The target was a SnoaL-like domain-containing protein from Ectothiorhodospiraceae.

Target sequence: MCYLLSKLPAAKRLTSRKSQPDGALMKHTEQFLREFNEAWAREDAAAILAAVTDDIRFRMANEAGVGSKEDFAKVLNDMQGSGNTFELAIDRVIVGDGQAAVNGEMRMTDTSGQKKIYAFCDIYTLRGDKISEMMAYVMEKAAS

Starting minibinder sequence: MSRSERRRRRRVRRIMRRNEGRIRRVQGSLTPEQRERFLRFLDSLRENPTENAEGVLLLILRLFDFFFRGSSS

Predicted starting complex, target first:
């Protein structure tokens, strides 16, 4: 018994019905993420916390992290006042549909004037106007 | 103290023991004032553990190392 099972190729239906980020939305998202990263350089926990969802998932690569704004706030509020100076240089902001990436360098100067440079790449998931997930990859650059 | 609170506190102690080397390394890189703040945070986590104490501990270890690092040798 041989059935000719007609496997219709999946119709290539390009529906352009999904709303795509336009130039104004991408600029808004890019500006939001630039401001968010500047808040880290200022050690501004209030601004950081205002930018995330109540169920924010924040972790640094390869480690367990926090899964609520409440836990994130406990960590950030205890860490303010380092005395160090941070200078941010963003290389790229890449914005997709509900996701984004930012990479760059953070330059730290401690209270004795010694300097360290960190390279970073952060991956974001966005929900509404806020960050719902963030994965940070941070690496101290060699040489000095 | 309830049974669930005792269980959470035992979990925190286990997590801190697992991370003892990192805790000592961070502690040793801090000024006395910073070390006192760090130790107070660890005591708070022991006394009032969250459900995600490991995530909180690991994140604070990273952020103390990043933001409170003293001059490098």
């Amino acid at each position: 018994m041989c059935y000719l099972l007609s496997k219709l190729p999946a119709a290539k239906r390009l529906t352009s019905r999904k709303s795509q980020p336009d130039g104004a939305l991408m600029k808004h998202t890019e500006q939001f993420l630039r401001e968010f990263n500047e808040a880290w350089a200022r050690e501004d926990a209030a601004a950081i916390l205002a930018a995330v969802t109540d169920d924010i998932r924040f972790r640094m690569a390869n480690e367990a992290g926090v899964g609520s704004k409440e836990d994130f706030a406990k960590v950030l509020n205890d860490m303010q006042g380092s005395g160090n100076t941070f200078e941010l240089a963003i290389d790229r902001v890449i914005v997709g549909d509900g996701q984004a990436a930012v990479n760059g360098e953070m330059r730290m100067t401690d209270t004795s004037g010694q300097k360290k440079i960190y390279a970073f790449c952060d991956i974001y998931t966005l929900r509404g106007d806020k960050i719902s997930e963030m994965m940070a990859y941070v690496m101290e650059k060699a040489a000095s | 103290m309830s049974r669930s609170e005792r269980r959470r506190r035992r979990r925190v102690r286990r997590i801190m023991r697992r991370n003892e080397g990192r805790i000592r390394r961070v502690q040793g890189s801090l000024t006395p004032e910073q070390r006192e703040r760090f130790l107070r945070f660890l005591d708070s986590l022991r006394e009032n553990p969250t459900e995600n104490a490991e995530g909180v501990l690991l994140l604070i270890l990273r952020l103390f190392d990043f933001f409170f690092r003293g001059s490098s040798s």

Every structure and every verdict on binding here was a computed prediction, not a measurement.

## Mutant 1: positions 52 and 70

Changing the binder's asparagine 52 to glutamate and glycine 70 to glutamate gave a predicted loss, so the starting design remained the parent. Both positions lay in loops. Asn52 had hydrogen-bonded to the backbone of target Gly65, whereas Glu52 only grazed target Asp71, a like charge. Glu70 found no lasting partner, and the salt bridge from binder Arg22 to target Glu63 disappeared. Either substitution could have been responsible.

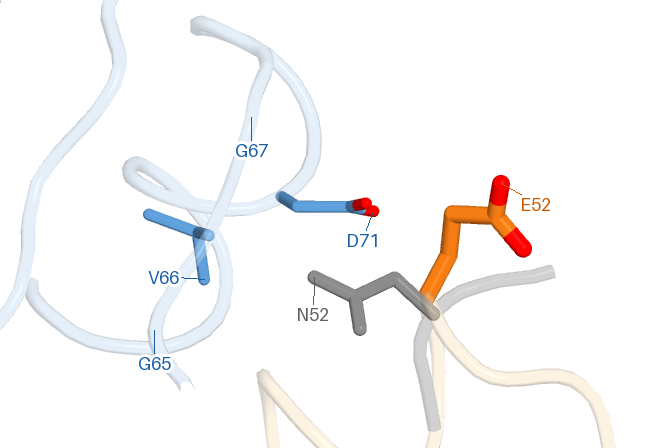
Asparagine 52 to glutamate, with the old side chain gray, the new one orange, and target Gly65, Val66, Gly67 and Asp71 blue. In every panel, a dashed line is a polar contact in that particular model; the description keeps to bonds found in a majority of the models.

## Mutant 2: position 65

Aspartate 65 to serine, in helix 3, was predicted to strengthen binding, and this mutant became the parent. Asp65 had made no consistent contact, and Ser65 merely brushed target Tyr118. The contacts did not explain the gain, although shedding a negative charge near the interface may have helped.

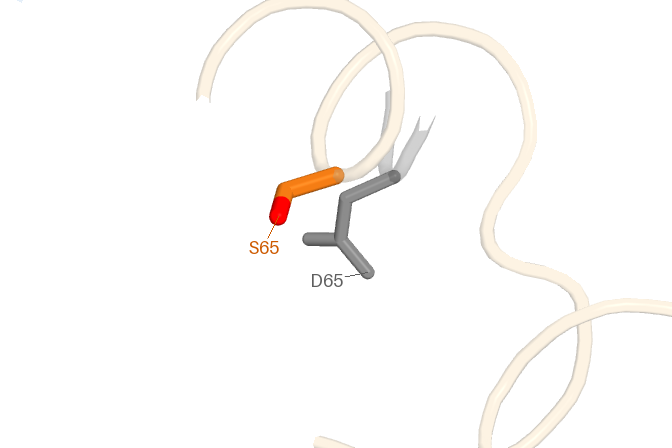
Aspartate 65 to serine, with no target residue near enough to be drawn.

## Mutant 3: positions 65 and 68

Serine 65 to leucine with phenylalanine 68 to asparagine produced a large predicted loss, and neither was kept. The mutant could not be placed reliably on the target. In the parent, Phe68 of helix 3 had rested against target Met79 and Ser82. A small polar amide would probably cover methionine poorly, but the bulkier Leu65 could also have contributed.

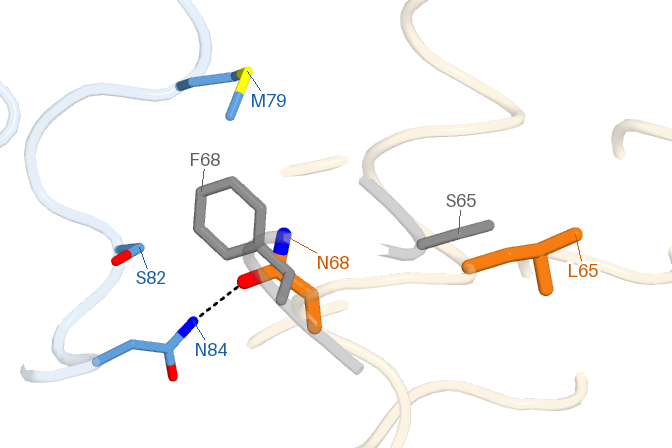
Phenylalanine 68 to asparagine and serine 65 to leucine, with target Met79, Ser82 and Asn84.

## Mutant 4: positions 50, 59 and 70

This mutant combined threonine 50 to glutamate, leucine 59 to phenylalanine and glycine 70 to glutamate. It was predicted to bind far worse and was dropped. No dependable bound arrangement emerged, leaving only the old contacts as clues. Leu59, in helix 3, had nestled among target Phe58, Met60, Val66 and Val75, where a rigid ring might not fit. The loop residue Thr50 had lain against target Asp71, which could repel a glutamate, while Gly70 had hardly reached target Lys116.

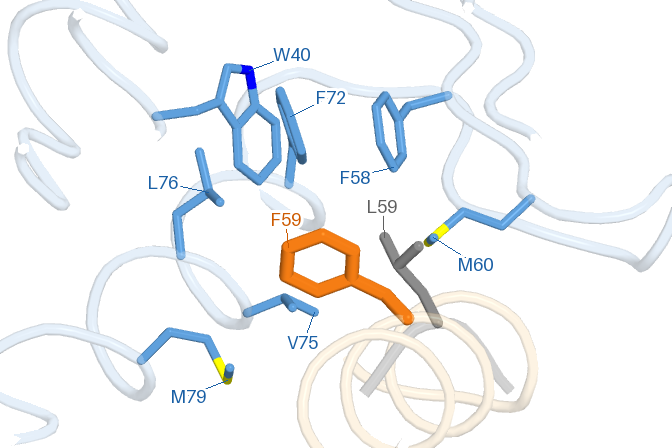
Leucine 59 to phenylalanine, overlaid on the parent's pose, among target residues including Phe58, Met60, Phe72 and Val75.

## Mutant 5: positions 5 and 59

The predicted effect of glutamate 5 to methionine plus leucine 59 to alanine was strongly negative, and the parent stood. Position 5, in helix 1, made no persistent target contact before or after. Ala59 still touched target Val75 but no longer reached target Phe58, Met60 or Val66. Lost hydrophobic packing was a plausible cause in this background, although the paired change could not establish that alanine was at fault.

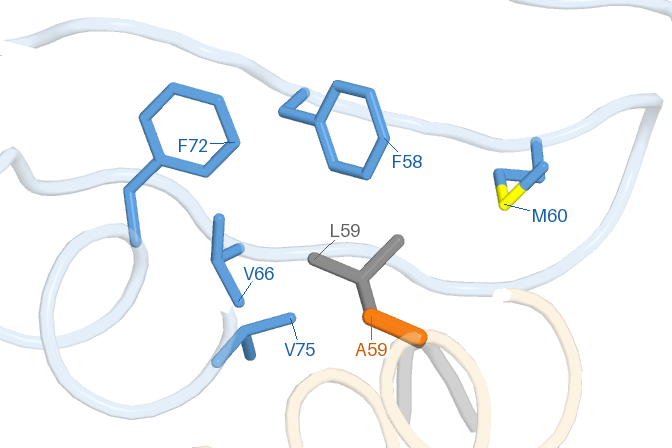
Leucine 59 to alanine, with target Phe58, Met60, Val66, Phe72 and Val75.

## Mutant 6: position 67

Phenylalanine 67 to arginine was predicted to weaken binding greatly and was not retained. Phe67, near the end of helix 3, had packed against target Met79 and Phe86 while its backbone hydrogen-bonded to target Asn84. With arginine, the binder's position became uncertain. This parent apparently could not accommodate a long, charged side chain in place of the ring at that hydrophobic patch.

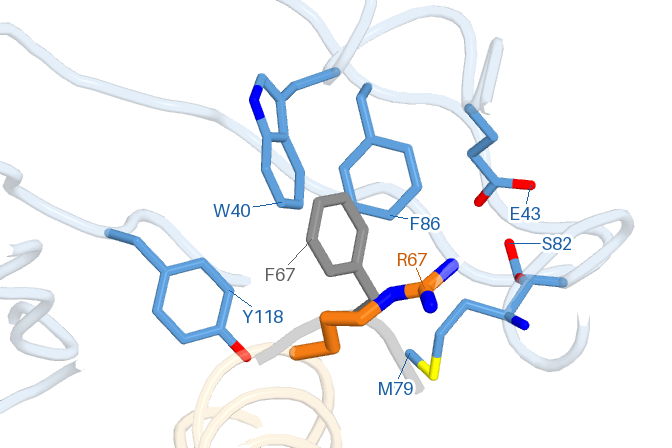
Phenylalanine 67 to arginine, overlaid on the parent's pose, near target Trp40, Glu43, Met79 and Phe86.

## Mutant 7: positions 41 and 68

Phenylalanine 41 to leucine together with phenylalanine 68 to methionine left predicted binding about the same, so the parent was kept. In helix 2, Leu41 held on to target Asp78 but lost the ring's contact with target Val75. Met68 covered target Met79 and Ser82 as Phe68 had, and a backbone hydrogen bond from binder Phe66 to target Tyr118 vanished. Both substitutions preserved hydrophobic character. They may each have been neutral, or their effects may have cancelled.

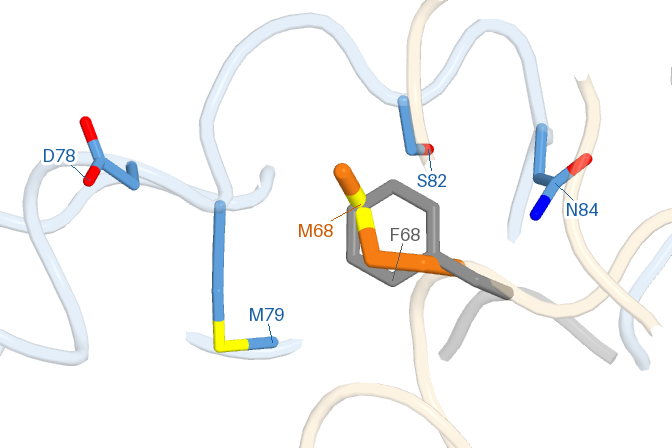
Phenylalanine 68 to methionine, with target Asp78, Met79, Ser82 and Asn84.

## Mutant 8: positions 34 and 59

Glutamine 34 to asparagine with leucine 59 to alanine brought a predicted gain, and both passed into the new parent. Gln34, in helix 2, had only skimmed target Ser82, but the shorter Asn34 hydrogen-bonded to that residue's backbone. Ala59 touched target Phe58 and Val75, giving up target Met60 and Val66. Binder Leu63 shifted from target Met79 to Val75, and the backbone of binder Arg69 gained a hydrogen bond to target Asn84.

Mutant 5 had also carried Ala59, so the outcome depended on the accompanying substitution. The new bond from Asn34 may have supported a seating that tolerated the small side chain.

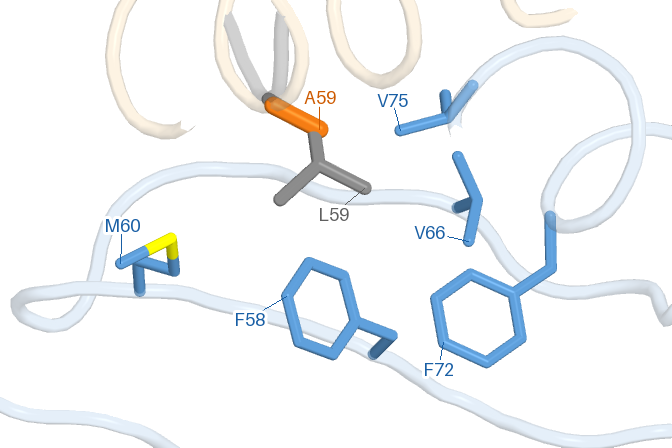
Leucine 59 to alanine, beside target Phe58, Met60, Val66, Phe72 and Val75.

## Mutant 9: position 34

Asparagine 34 to serine caused a large predicted loss, and Asn34 stayed. No trustworthy model of the complex resulted. Serine can form hydrogen bonds, but it may have been too short to reach the backbone of target Ser82. As a lone substitution, it showed how heavily this parent relied on position 34.

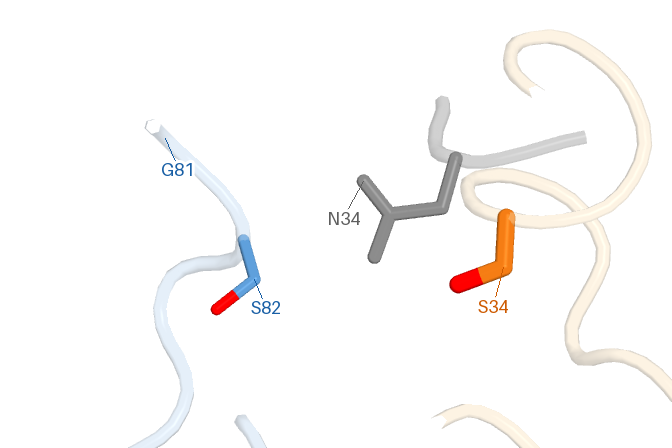
Asparagine 34 to serine, with target Gly81 and Ser82.

## Mutant 10: positions 60, 66 and 67

Helix 3 received isoleucine 60 to glycine, phenylalanine 66 to isoleucine and phenylalanine 67 to arginine. The mutant was predicted to bind better and became the parent. Gly60 gave up most of the contact with target Val75. Ile66 lost target Met60 but kept the packing against target Tyr118 and Val138, along with the backbone hydrogen bond to that tyrosine. Arg67 preserved the ring's contacts with target Trp40, Met79 and Phe86 and the backbone bond to target Asn84, and it added a hydrogen bond to the backbone of target Trp40.

Arginine can lay its hydrocarbon stem along nonpolar groups while its tip donates hydrogen bonds. Given mutant 6, it probably needed the altered surroundings to do so, though no single substitution could be credited.

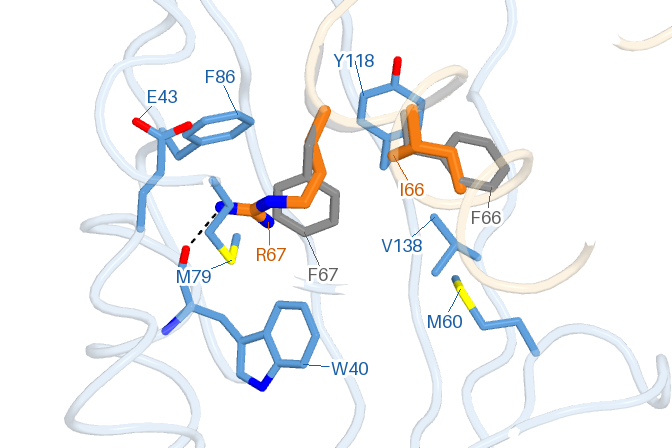
Phenylalanine 67 to arginine and phenylalanine 66 to isoleucine, near target Trp40, Met79, Phe86, Tyr118 and Val138.

## Mutant 11: positions 52 and 56

For asparagine 52 to serine with valine 56 to isoleucine, the predicted effect was roughly neutral, and neither was adopted. Ser52 traded the hydrogen bond to the backbone of target Gly65 for one to target Asp71. Ile56, in helix 3, met target Asp71 and Val75 just as valine had. Elsewhere, binder Thr50 lost its packing while binder Glu54, Arg62 and Ser71 gained contacts, suggesting an even exchange.

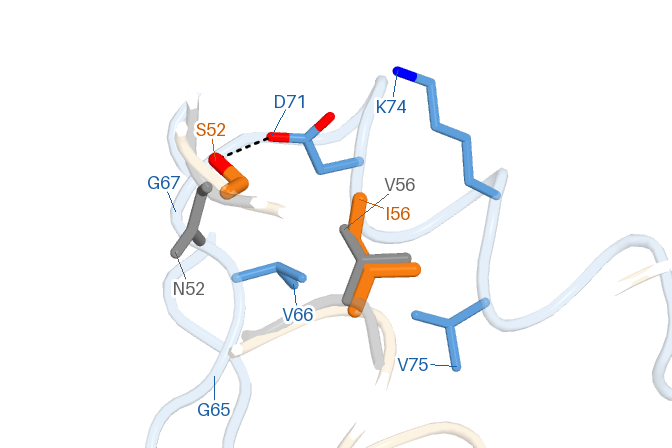
Valine 56 to isoleucine and asparagine 52 to serine, near target Gly65, Asp71, Lys74 and Val75.

## Mutant 12: positions 50, 58 and 67

Threonine 50 to methionine, leucine 58 to tryptophan and arginine 67 to glutamate were together predicted to weaken binding sharply, and all were discarded. The binder had no well-defined placement. Glutamate could not donate the hydrogen bond that Arg67 had given to the backbone of target Trp40, and it offered less nonpolar surface. Added bulk might also have interfered, either at position 50 against target Asp71 and Lys74, or at position 58 of helix 3 beside target Glu63 and Ala64.

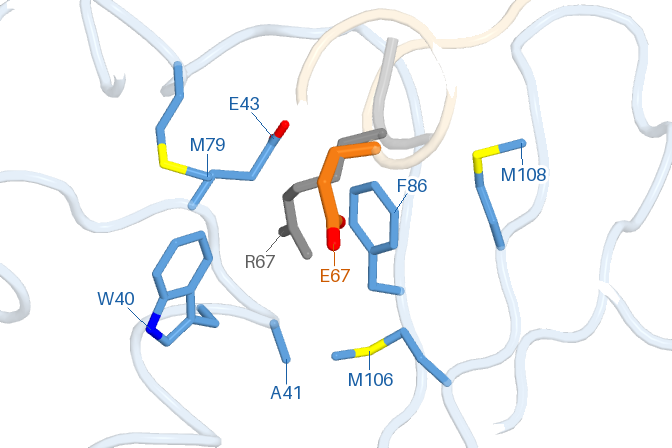
Arginine 67 to glutamate, overlaid on the parent's pose, near target Trp40, Glu43, Met79 and Phe86.

## Mutant 13: positions 22, 34 and 65

With arginine 22 to isoleucine, asparagine 34 to aspartate and serine 65 to glutamate, the predicted effect was negative, leaving the parent unchanged. Ile22, in helix 1, forfeited the salt bridge to target Glu63. Asp34, lacking an amide donor, bonded to target Asn84 instead of the backbone of target Ser82. Glu65 remained at the fringe of target Tyr118, while binder Arg67 lost its hold on target Met79 and Asn84. The missing polar links probably outweighed new packing by binder Arg37 and Leu63.

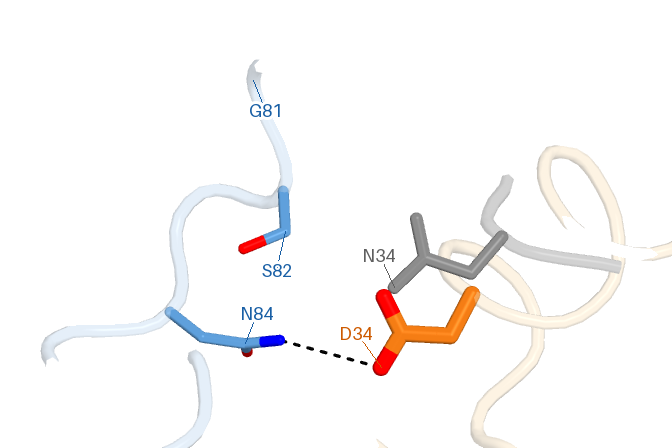
Asparagine 34 to aspartate, with target Gly81, Ser82 and Asn84.

## Mutant 14: positions 48, 66 and 67

Asparagine 48 to glutamine, isoleucine 66 to alanine and arginine 67 to isoleucine gave a large predicted loss and were not carried forward. The loop residue Gln48 gained a backbone hydrogen bond to target Lys74. However, Ala66 lost target Tyr118 and kept only Val138, and Ile67 retained only target Phe86. Hydrogen bonds from binder Asn34 to target Ser82 and from binder Arg69 to target Asn84 also went. Shortening these neighboring side chains likely loosened the end of helix 3 from the target.

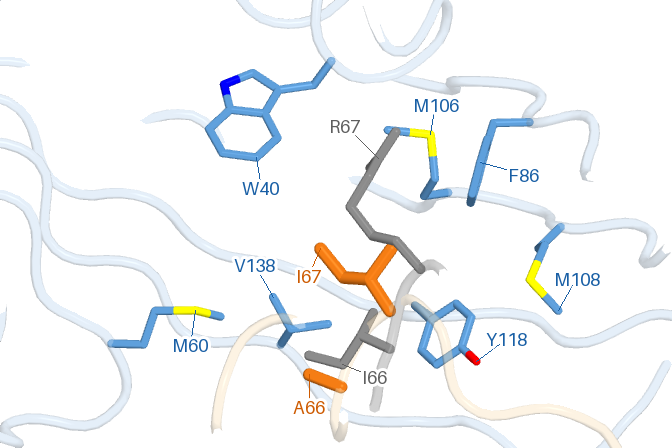
Arginine 67 to isoleucine and isoleucine 66 to alanine, near target Trp40, Phe86, Tyr118 and Val138.

## Mutant 15: positions 44 and 68

Serine 44 to lysine plus phenylalanine 68 to methionine was predicted to strengthen binding, making this mutant the parent. Ser44, in helix 2, had lacked a regular partner, whereas Lys44 formed a salt bridge with target Asp78, as binder Arg40 now did too. Flexible Met68 kept the contacts with target Met79 and Ser82. Binder Leu63 moved from target Val75 onto Phe58 and Met79, while binder Arg67 let go of that methionine. Either charge pairing or repacking could have explained the gain.

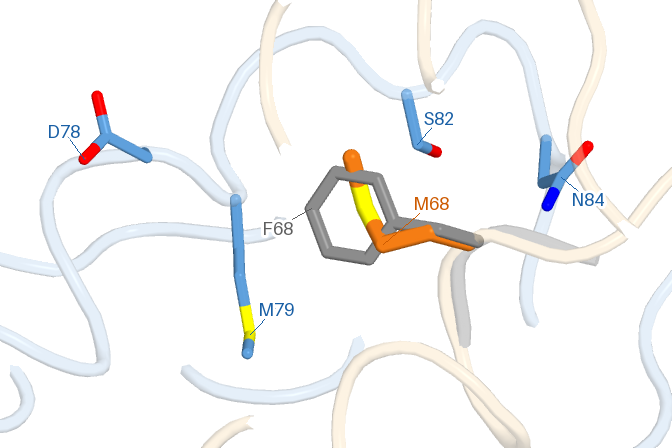
Phenylalanine 68 to methionine, beside target Asp78, Met79, Ser82 and Asn84.

## Mutant 16: position 44

Reverting lysine 44 to serine made essentially no predicted difference, and the parent kept Lys44. The salt bridge from this position to target Asp78 disappeared at little apparent cost, perhaps because water competes well for such charges. This pointed to Met68 as the likelier source of the preceding gain. In mutant 7, Leu41 or the different background may have masked its benefit.

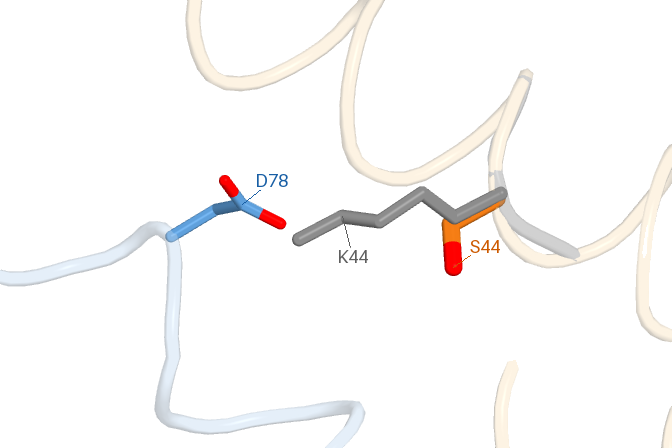
Lysine 44 to serine, with target Asp78.

## Mutant 17: position 41

With phenylalanine 41 to isoleucine, the binder was predicted to bind much worse, so Phe41 remained. The ring had lain across target Lys74 and Asp78, and without it no convincing complex was obtained. Leucine had been tolerated in mutant 7, in another background, so aromaticity was not always required. Isoleucine's branching close to the backbone may have suited this helical site poorly.

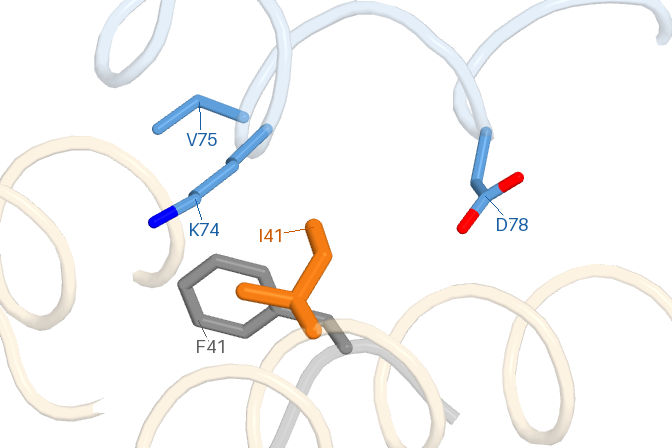
Phenylalanine 41 to isoleucine, with target Lys74, Val75 and Asp78.

## What the predictions favored

Mutant 15 was the best design overall, with a confidently modelled interface and a large predicted gain over the start. It carried the new residues Asn34, Lys44, Ala59, Gly60, Ser65, Ile66, Arg67 and Met68.

Final sequence: MSRSERRRRRRVRRIMRRNEGRIRRVQGSLTPENRERFLRFLDKLRENPTENAEGVLLAGLRLFSIRMRGSSS

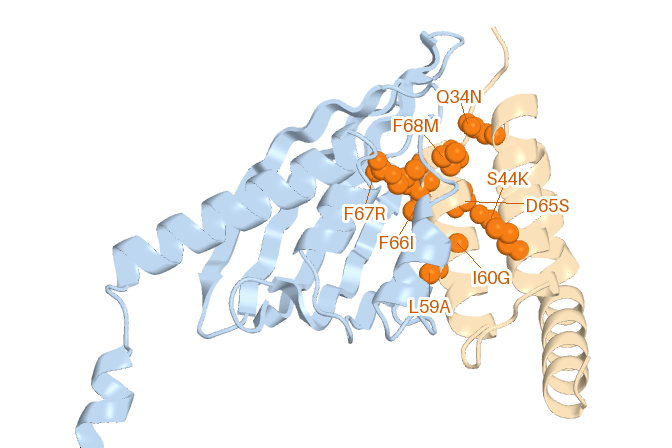
The whole final complex, with the target pale blue, the binder pale orange and side chains that differ from the start as orange spheres.

The predictions favored a binder whose helix 3 covered the target's hydrophobic surface, with Leu63 against target Trp40, Phe58, Met60 and Met79. Position 66 suited a substantial nonpolar side chain facing target Tyr118 and Val138, and position 68 suited methionine or phenylalanine against target Met79. Position 67 called for enough reach to span target Trp40 and Phe86. Phenylalanine served there, while arginine, like alanine in place of Leu59, was favored only alongside certain other substitutions.

On helix 2, the predictions favored an asparagine at 34 bonding to the backbone of target Ser82, and a phenylalanine at 41 over target Lys74 and Asp78. The salt bridge from binder Arg22 to target Glu63 appeared worth keeping, whereas that from binder Lys44 was dispensable. The clearest things to avoid were serine at 34 and isoleucine at 41. With less certainty, because they came in combinations, the predictions also disfavored a ring at 59, a small polar residue at 68, shortening both 66 and 67, and new acidic side chains along the interface.